# Antibody Fv mutations at an acidic surface of the thioesterase YigI

Target, the medium/long-chain acyl-CoA thioesterase YigI from Pseudomonadota: MSLSPIQVSQGFNLMLGVQLLDWTAQGVTGQMRLRADMLNSAGIAHGGVYCSLLDFACGVAGCHAPEGEPRKFCVTLSLNTNFIASAVEGDLLTVRARRVGGGSRLFFAEAEIHNEDGALLAKGSGAFRHISPRNQDMRG

Starting antibody Fv, heavy and light chains: VH: EVQLQQSGAELVKPGASVKLSCTASGFDFTSYAIHWVKQRPEQGLEWIGRIVPANGDARYDPKFQGKATITADTSSNSAYLQVSSLTSEDTAVYYCARRPDSSRALLYWGQGTSVTVSS VL: DIQMTQTTSSLSASLGDRVTISCRASQDISTNLNWYQQKPDGTVKLLIYYASRLQSGVPSRFSGSGSGTDYSLTISNLEQEDVATYFCQQSGDTIWTFGGGTKLEIK

Structure prediction before any mutation:
């Protein structure tokens, strides 16, 4: 059983409102509109919003399961983020991530965020640990 | 200083095509979309579309789909608007424009290119 | 496409007047609304962005307001140099659209 990470996300990831556009073994593309409650005191995107998008996309990229296979899950072990350019309220942010290494227990992923103009806003890389699905209830 | 320099006025015949240029300077061309805006004589402004120069992705108002083609050349820092199958409805001034970092508005405008379609 | 309507196509006012130009969107655009001035020579200038924020270098007699679908531009203490056509424009969608314009004249 395969579910979109957004559809099974609760709390914080659901609040972000990232829409998945493409999710394959080669990577993931998501989009999110920057809202007023995502700004810092200077009126531009909060760095934590960038971190949250990068973390989500990296994890999703390494947890791809082909249609009909059990859902995969992971937890973040580390995330390194570079903040490159600002975004303003109303901007449509596109995050792209891919798995870059690892094995059955751990994986590494990279992601980038661009605005509608093609400008690079942020880059991230991280390490993630696969977690076991619940026993044989193919919830996911 | 951000500048958008547009090509000169065009006098063209019905049924032909015209290709207008917009050359950018003073900023990283690959980091900003270039927008195109049409204004017919004594009429309002109409957004045609925009191009993302970094990947060539163009987006159009549906009413210009098939009429307008927007392209970009990163080696010359130039965006182009081609208008095909010209009729009198295409007689207009065409502007290129770019947003600033601080808003989703068009702050930087080219000087405009006048296109006259005459029989 | 989101339709932007400026119901007043032309407006006459006297020097020193306060004038208000209205703009309505066909759907909620969440204050993603900009105002432009086009002088008779064709020059286009950004005045207001995000419904109410004044662009740098624009005189403070210009102000913007509104939310949802209804927006307005106000010019206080009208000056001769304010003779122009004023356009609203939404950028809350992937397709951007302009209003039809309101031509302001001094009588």
């Amino acid at each position: 059983m395969s579910l979109s990470p957004i559809q099974v996300s609760q709390g914080f990831n659901l609040m972000l409102g990232v829409q998945l556009l493409d999710w394959t073994a080669q990577g993931v593309t998501g989009q999110m509109r920057l809202r007023a409650d995502m700004l810092n005191s200077a009126g531009i995107a909060h760095g934590g919003v960038y971190c949250s998008l990068l973390d989500f996309a990296c994890g999703v990229a390494g947890c791809h399961a082909p249609e009909g296979e059990p859902r995969k899950f992971c937890v973040t072990l580390s995330l390194n983020t570079n903040f490159i350019a600002s975004a303003v309220e109303g901007d449509l942010l596109t995050v792209r991530a891919r798995r870059v290494g690892g094995g059955s227990r751990l994986f590494f992923a990279e992601a980038e965020i661009h605005n509608e103009d093609g400008a690079l806003l942020a880059k991230g890389s991280g390490a993630f640990r696969h977690i076991s699905p619940r026993n044989q209830d193919m919830r996911g | 200083e951000v500048q958008l320099q547009q090509s000169g006025a065009e006098l063209v015949k019905p049924g032909a095509s015209v290709k207008l240029s917009c050359t950018a300077s003073g900023f990283d061309f690959t980091s900003y979309a270039i927008h195109w805006v049409k204004q017919r004589p004594e009429q309002g402004l109409e957004w045609i579309g925009r191009i993302v120069p970094a990947n060539g992705d163009a987006r159009y108002d549906p009413k210009f789909q098939g009429k307008a083609t927007i392209t970009a050349d990163t080696s010359s820092n130039s965006a182009y608007l081609q208008v095909s199958s010209l009729t009198s409805e295409d007689t207009a001034v065409y502007y290129c424009a770019r947003r600033p970092d601080s808003s989703r508005a068009l702050l930087y405008w080219g000087q405009g290119t006048s296109v006259t379609v005459s029989s | 496409d989101i339709q932007m309507t400026q119901t007043t196509s032309s407006l006459s006012a006297s020097l020193g007047d306060r004038v208000t130009i209205s703009c309505r969107a066909s759907q909620d655009i969440s204050t993603n609304l900009n105002w432009y001035q086009q002088k008779p020579d064709g020059t286009v200038k950004l005045l207001i962005y995000y419904a109410s924020r004044l662009q740098s270098g624009v005189p403070s007699r210009f102000s913007g307001s509104g939310s949802g679908t209804d927006y307005s531009l106000t010019i206080s203490n009208l000056e001769q140099e304010d003779v122009a056509t004023y356009f609203c424009q939404q950028s809350g969608d992937t397709i951007w659209t302009f209003g039809g314009g309101t031509k302001l004249e001094i009588k």

The site comprised two largely loop-like, acidic stretches of the target, Ala85 to Leu92 and Glu116 to Leu120, together with Arg33 on a strand. Residues are numbered sequentially along each chain, without an antibody numbering scheme. All structures, and all judgments of whether binding rose, fell or held, were computed rather than measured. Each mutant was built from and compared with the incumbent, the best design up to that point.

## CDR-H1 at target Ala119

Heavy S31R was computed to be favorable and became the incumbent. Arg31 lay against target Ala119, as the serine had, and heavy Ala33 gained a backbone hydrogen bond to target Asp117. A long cationic side chain plausibly suited this acidic surface, although it formed no salt bridge.

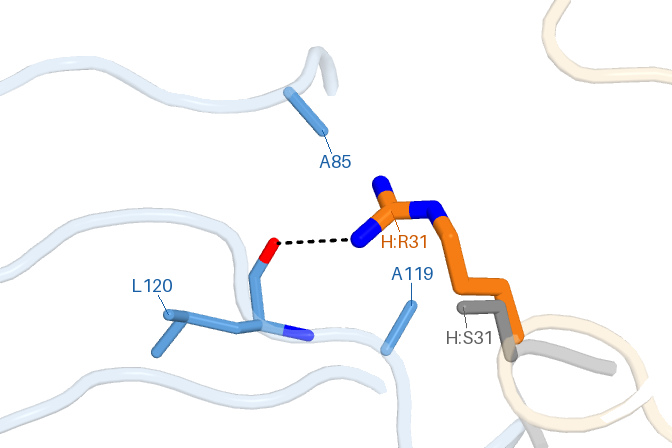
Heavy S31R, with the old side chain in gray, the new one in orange, and target Ala85, Ala119 and Leu120 in blue. Each close-up shows one of several predicted models, with close polar atoms joined by dashes; the description keeps to bonds found in a majority of the models.

Heavy R31Y ranked far lower, and Arg31 was kept. The arginine had rested on target Ala119, whereas the tyrosine mutant could not be placed reliably. Since both serine and arginine were accommodated, the broad, rigid ring may have fitted poorly.

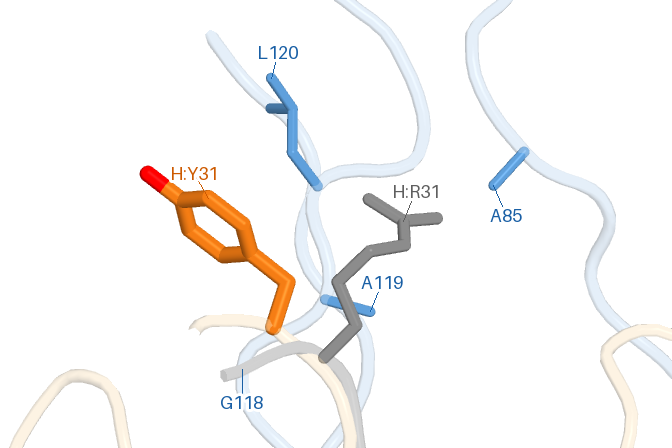
Heavy R31Y near target Ala85, Gly118, Ala119 and Leu120.

## Around target Asp91, Glu116 and Asp117

Light T94D left the ranking essentially unchanged and was not adopted. Thr94 had only grazed target Glu116, and the aspartate made no persistent target contact, so little appeared to be lost or gained.

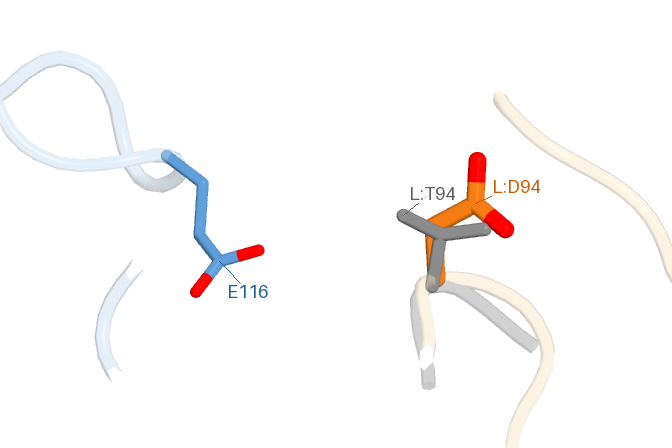
Light T94D near target Glu116.

Heavy R99H was computed to be strongly unfavorable. Arg99 had formed a salt bridge with target Asp91, and without it no dependable binding mode emerged. Histidine is shorter and mostly neutral, and probably could not replace that pairing.

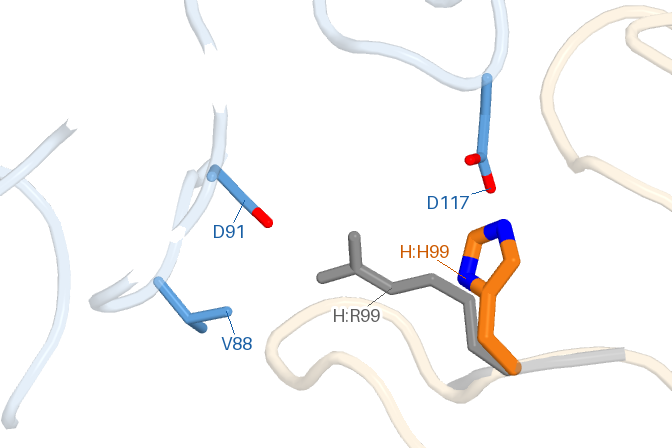
Heavy R99H laid onto the incumbent's pose, with target Val88, Asp91 and Asp117.

Heavy A33M ranked far below the incumbent. Ala33 had both packed against target Asp117 and made a backbone hydrogen bond to it, but the mutant's placement was uncertain. Methionine likely needed more room than this close approach allowed.

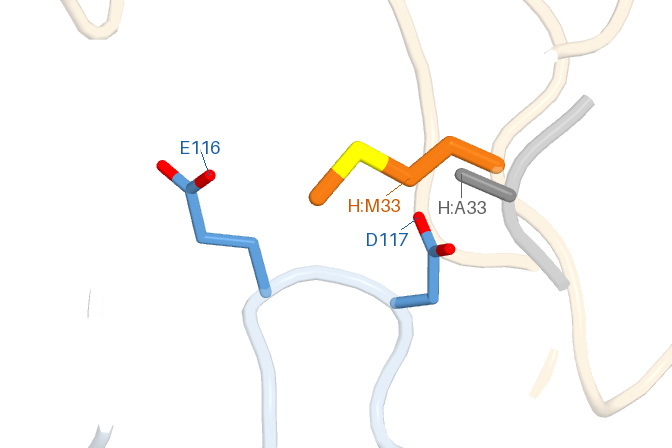
Heavy A33M beside target Glu116 and Asp117.

## CDR-H3 and nearby positions

Heavy S103G was highly unfavorable in the computation and gave no well-defined complex. Ser103 had scarcely touched target Val88, so lost contact offered little explanation. Glycine may instead have loosened CDR-H3, which carried the salt-bridging heavy Arg99 and Arg104.

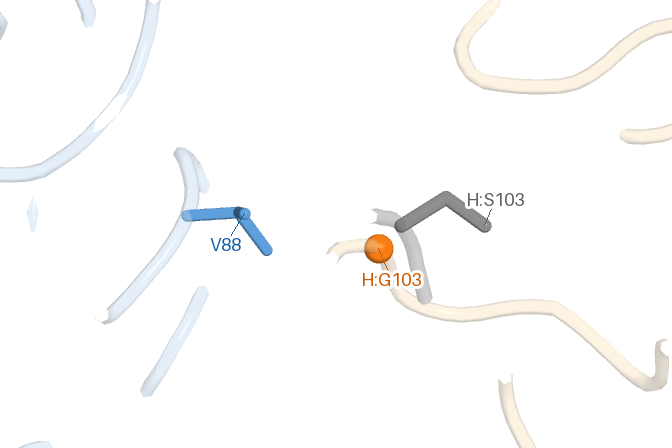
Heavy S103G superimposed on the incumbent's pose, near target Val88.

Heavy Y32N+D101Y also ranked far lower. Tyr32 had been in marginal contact with target Asp117, and Asp101 with target Val88. The double mutant had no reliable orientation, and this comparison alone could not divide the loss between the mutations.

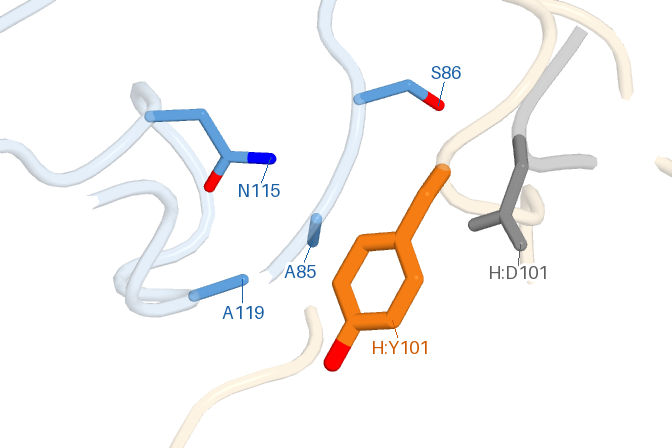
Heavy D101Y, from the Y32N+D101Y mutant, with target Ala85, Ser86, Asn115 and Ala119.

Heavy D101N was computed to be very unfavorable, with no convincing placement on the target. Asparagine preserves the size of aspartate but removes its charge. Because Asp101 had only brushed target Val88, its carboxylate may have mattered mainly for organizing the arginine-rich loop.

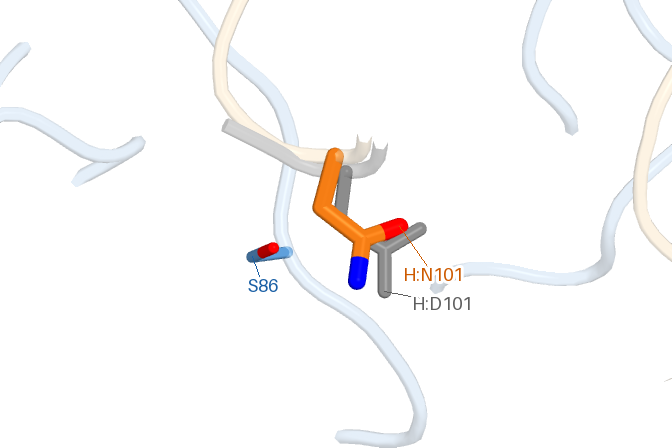
Heavy D101N near target Ser86.

Heavy S103A ranked lower, though by less than the glycine mutant. Alanine kept the same faint contact with target Val88, so the contacts did not explain the decline. Together, the two substitutions suggested that the serine hydroxyl helped shape the loop and that glycine's flexibility imposed a further cost.

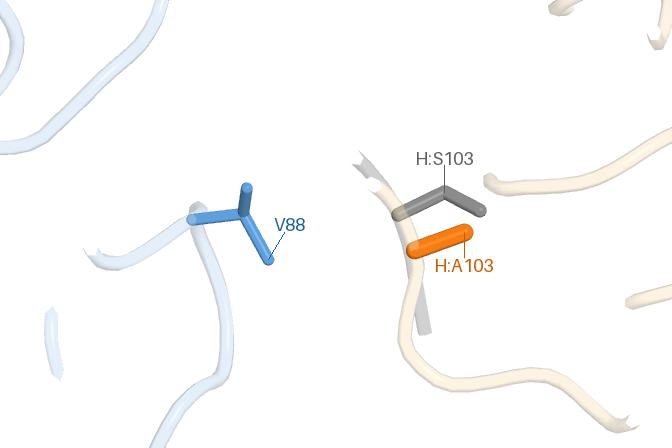
Heavy S103A beside target Val88.

Heavy R104I+light T94S was computed to be strongly unfavorable, leaving the binding mode unresolved. Despite lying near the like-charged target Arg33, heavy Arg104 had formed salt bridges with target Asp91 and Glu116, hydrogen-bonded to the target Gly90 backbone, and packed on Gly90 and Asp91. Isoleucine can supply none of those polar interactions. Light Thr94 had merely skimmed target Glu116, making R104I the likelier cause, although neither mutation was tested alone.

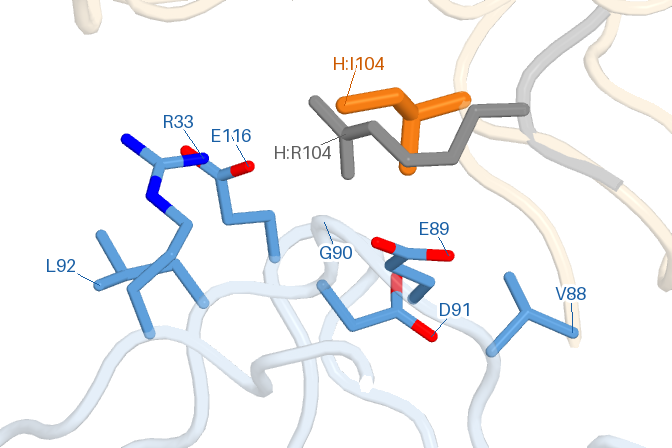
Heavy R104I, from the double mutant, with target Arg33, Gly90, Asp91 and Glu116.

Heavy D101Y on its own ranked far lower. In place of the aspartate's slight contact with target Val88, the tyrosine packed against target Ser86, while heavy Arg104 gained packing on Val88. The added contacts did not compensate, consistent with a need for the carboxylate. This mutation was therefore sufficient for a large loss without Y32N, and the S31R design remained the incumbent.

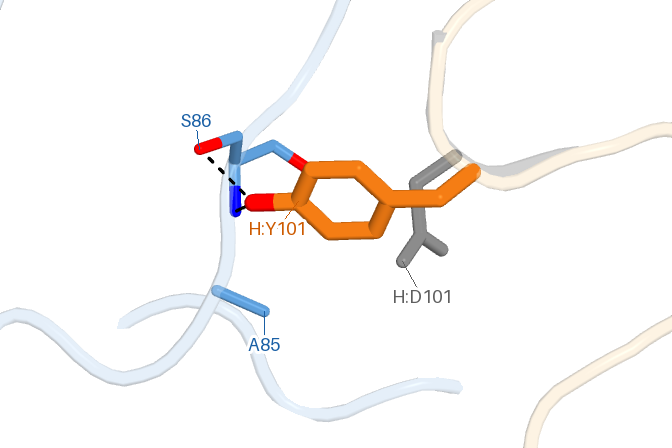
Heavy D101Y alongside target Ala85 and Ser86.

## The light-chain loops and CDR-H2

Light N32L+T94D ranked higher, and both mutations were carried forward. Asn32 had barely reached target Glu89 and Gly90, whereas leucine packed on Gly90, whose lack of a side chain leaves the backbone accessible. Light Asp94 now formed a salt bridge with target Arg33, although it also lay near the like-charged target Glu116. T94D alone had been neutral, so the gain seemed to require the leucine, either directly or by helping position the aspartate. N32L was not examined separately.

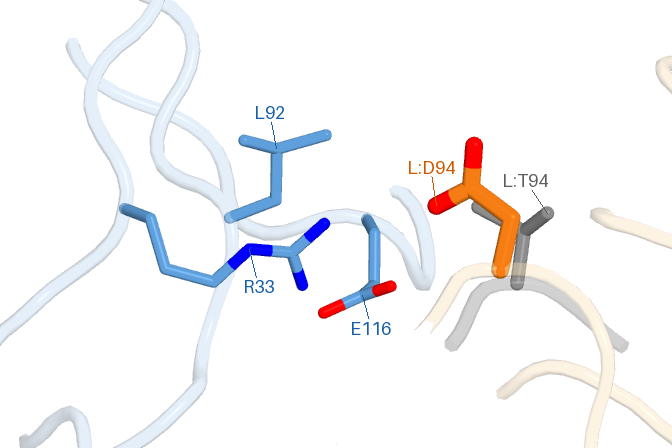
Light T94D, from the N32L+T94D mutant, with target Arg33, Leu92 and Glu116.

Heavy V52A was computed to be favorable and entered the incumbent. Alanine retained the valine's packing on target Asp117, and two hydrogen bonds to the target backbone appeared, from heavy Arg31 to Leu120 and from heavy Arg50 to Glu116. The smaller side chain may have let the heavy chain settle closer to this loop.

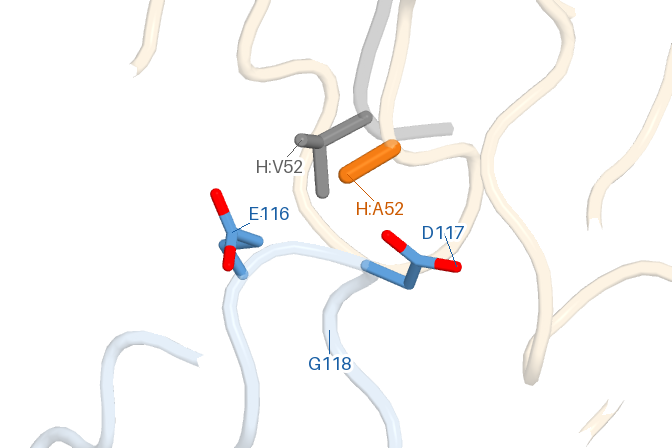
Heavy V52A against target Glu116, Asp117 and Gly118.

Heavy A52K+N55H ranked far lower and yielded no trustworthy pose. Ala52 had sat against target Asp117, and Asn55 had lightly touched target Gly118. Lysine offered a complementary charge but may have crowded a position where alanine had outranked valine. A contribution from the histidine could not be excluded.

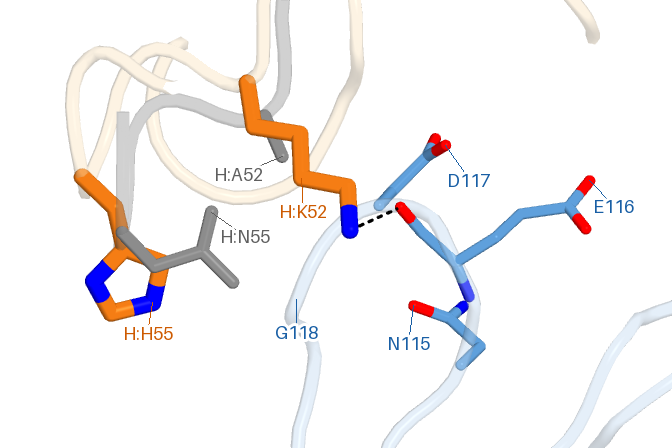
Heavy A52K+N55H near target Asn115, Glu116, Asp117 and Gly118.

Light Y50L ranked about level with the incumbent, so Tyr50 was retained. Leucine preserved the packing on target Glu89 but lost the tyrosine's hydrogen bond to that residue's backbone, while light Leu32 gained packing on Glu89. The hydrogen bond was apparently dispensable, or was offset by the extra contact.

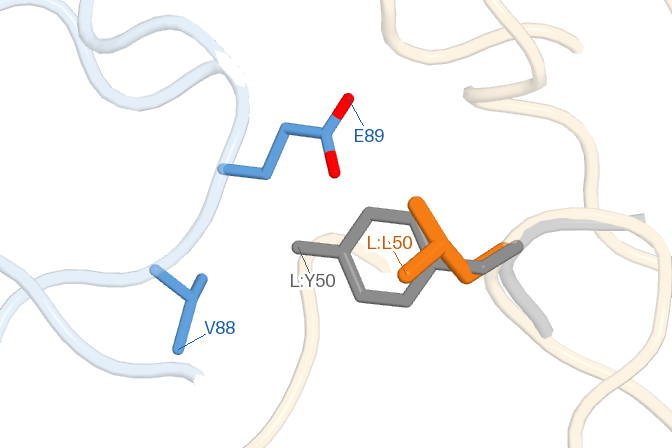
Light Y50L beside target Val88 and Glu89.

## The complete interface

The best design carried heavy S31R+V52A and light N32L+T94D. It ranked far higher than the starting Fv, and its interface was predicted with confidence.

Final sequence: VH: EVQLQQSGAELVKPGASVKLSCTASGFDFTRYAIHWVKQRPEQGLEWIGRIAPANGDARYDPKFQGKATITADTSSNSAYLQVSSLTSEDTAVYYCARRPDSSRALLYWGQGTSVTVSS VL: DIQMTQTTSSLSASLGDRVTISCRASQDISTLLNWYQQKPDGTVKLLIYYASRLQSGVPSRFSGSGSGTDYSLTISNLEQEDVATYFCQQSGDDIWTFGGGTKLEIK

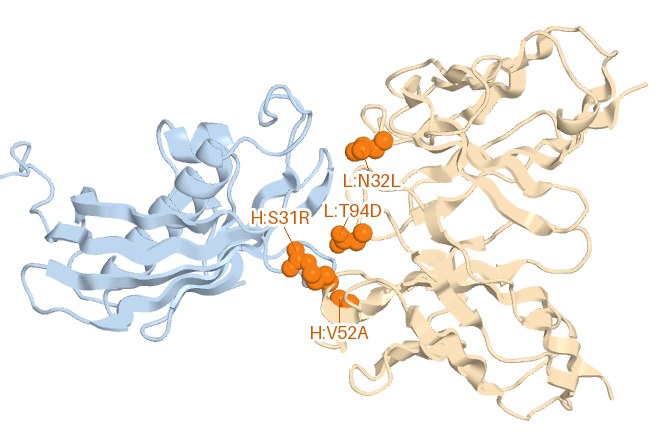
The final complex, with the target in pale blue, the Fv in pale orange, and side chains that differ from the start as orange spheres.

The predictions favored arginines facing the target's acidic center: heavy Arg99 paired with Asp91, and heavy Arg104 with Asp91 and Glu116. Heavy Arg31 and Arg50 added hydrogen bonds to the target backbone at Leu120 and Glu116. Beside target Asp117, small side chains were preferred, with alanine at heavy positions 33 and 52. On the light chain, Leu32 over target Gly90 and Asp94 opposite target Arg33 were favored as a pair, while either tyrosine or leucine at position 50 could cover target Glu89.

The predictions argued against replacing the CDR-H3 arginines, adding bulk next to target Asp117, or placing tyrosine at heavy position 31. They also favored keeping heavy Asp101 and Ser103, which hardly touched the target, yet ranked above every replacement tried.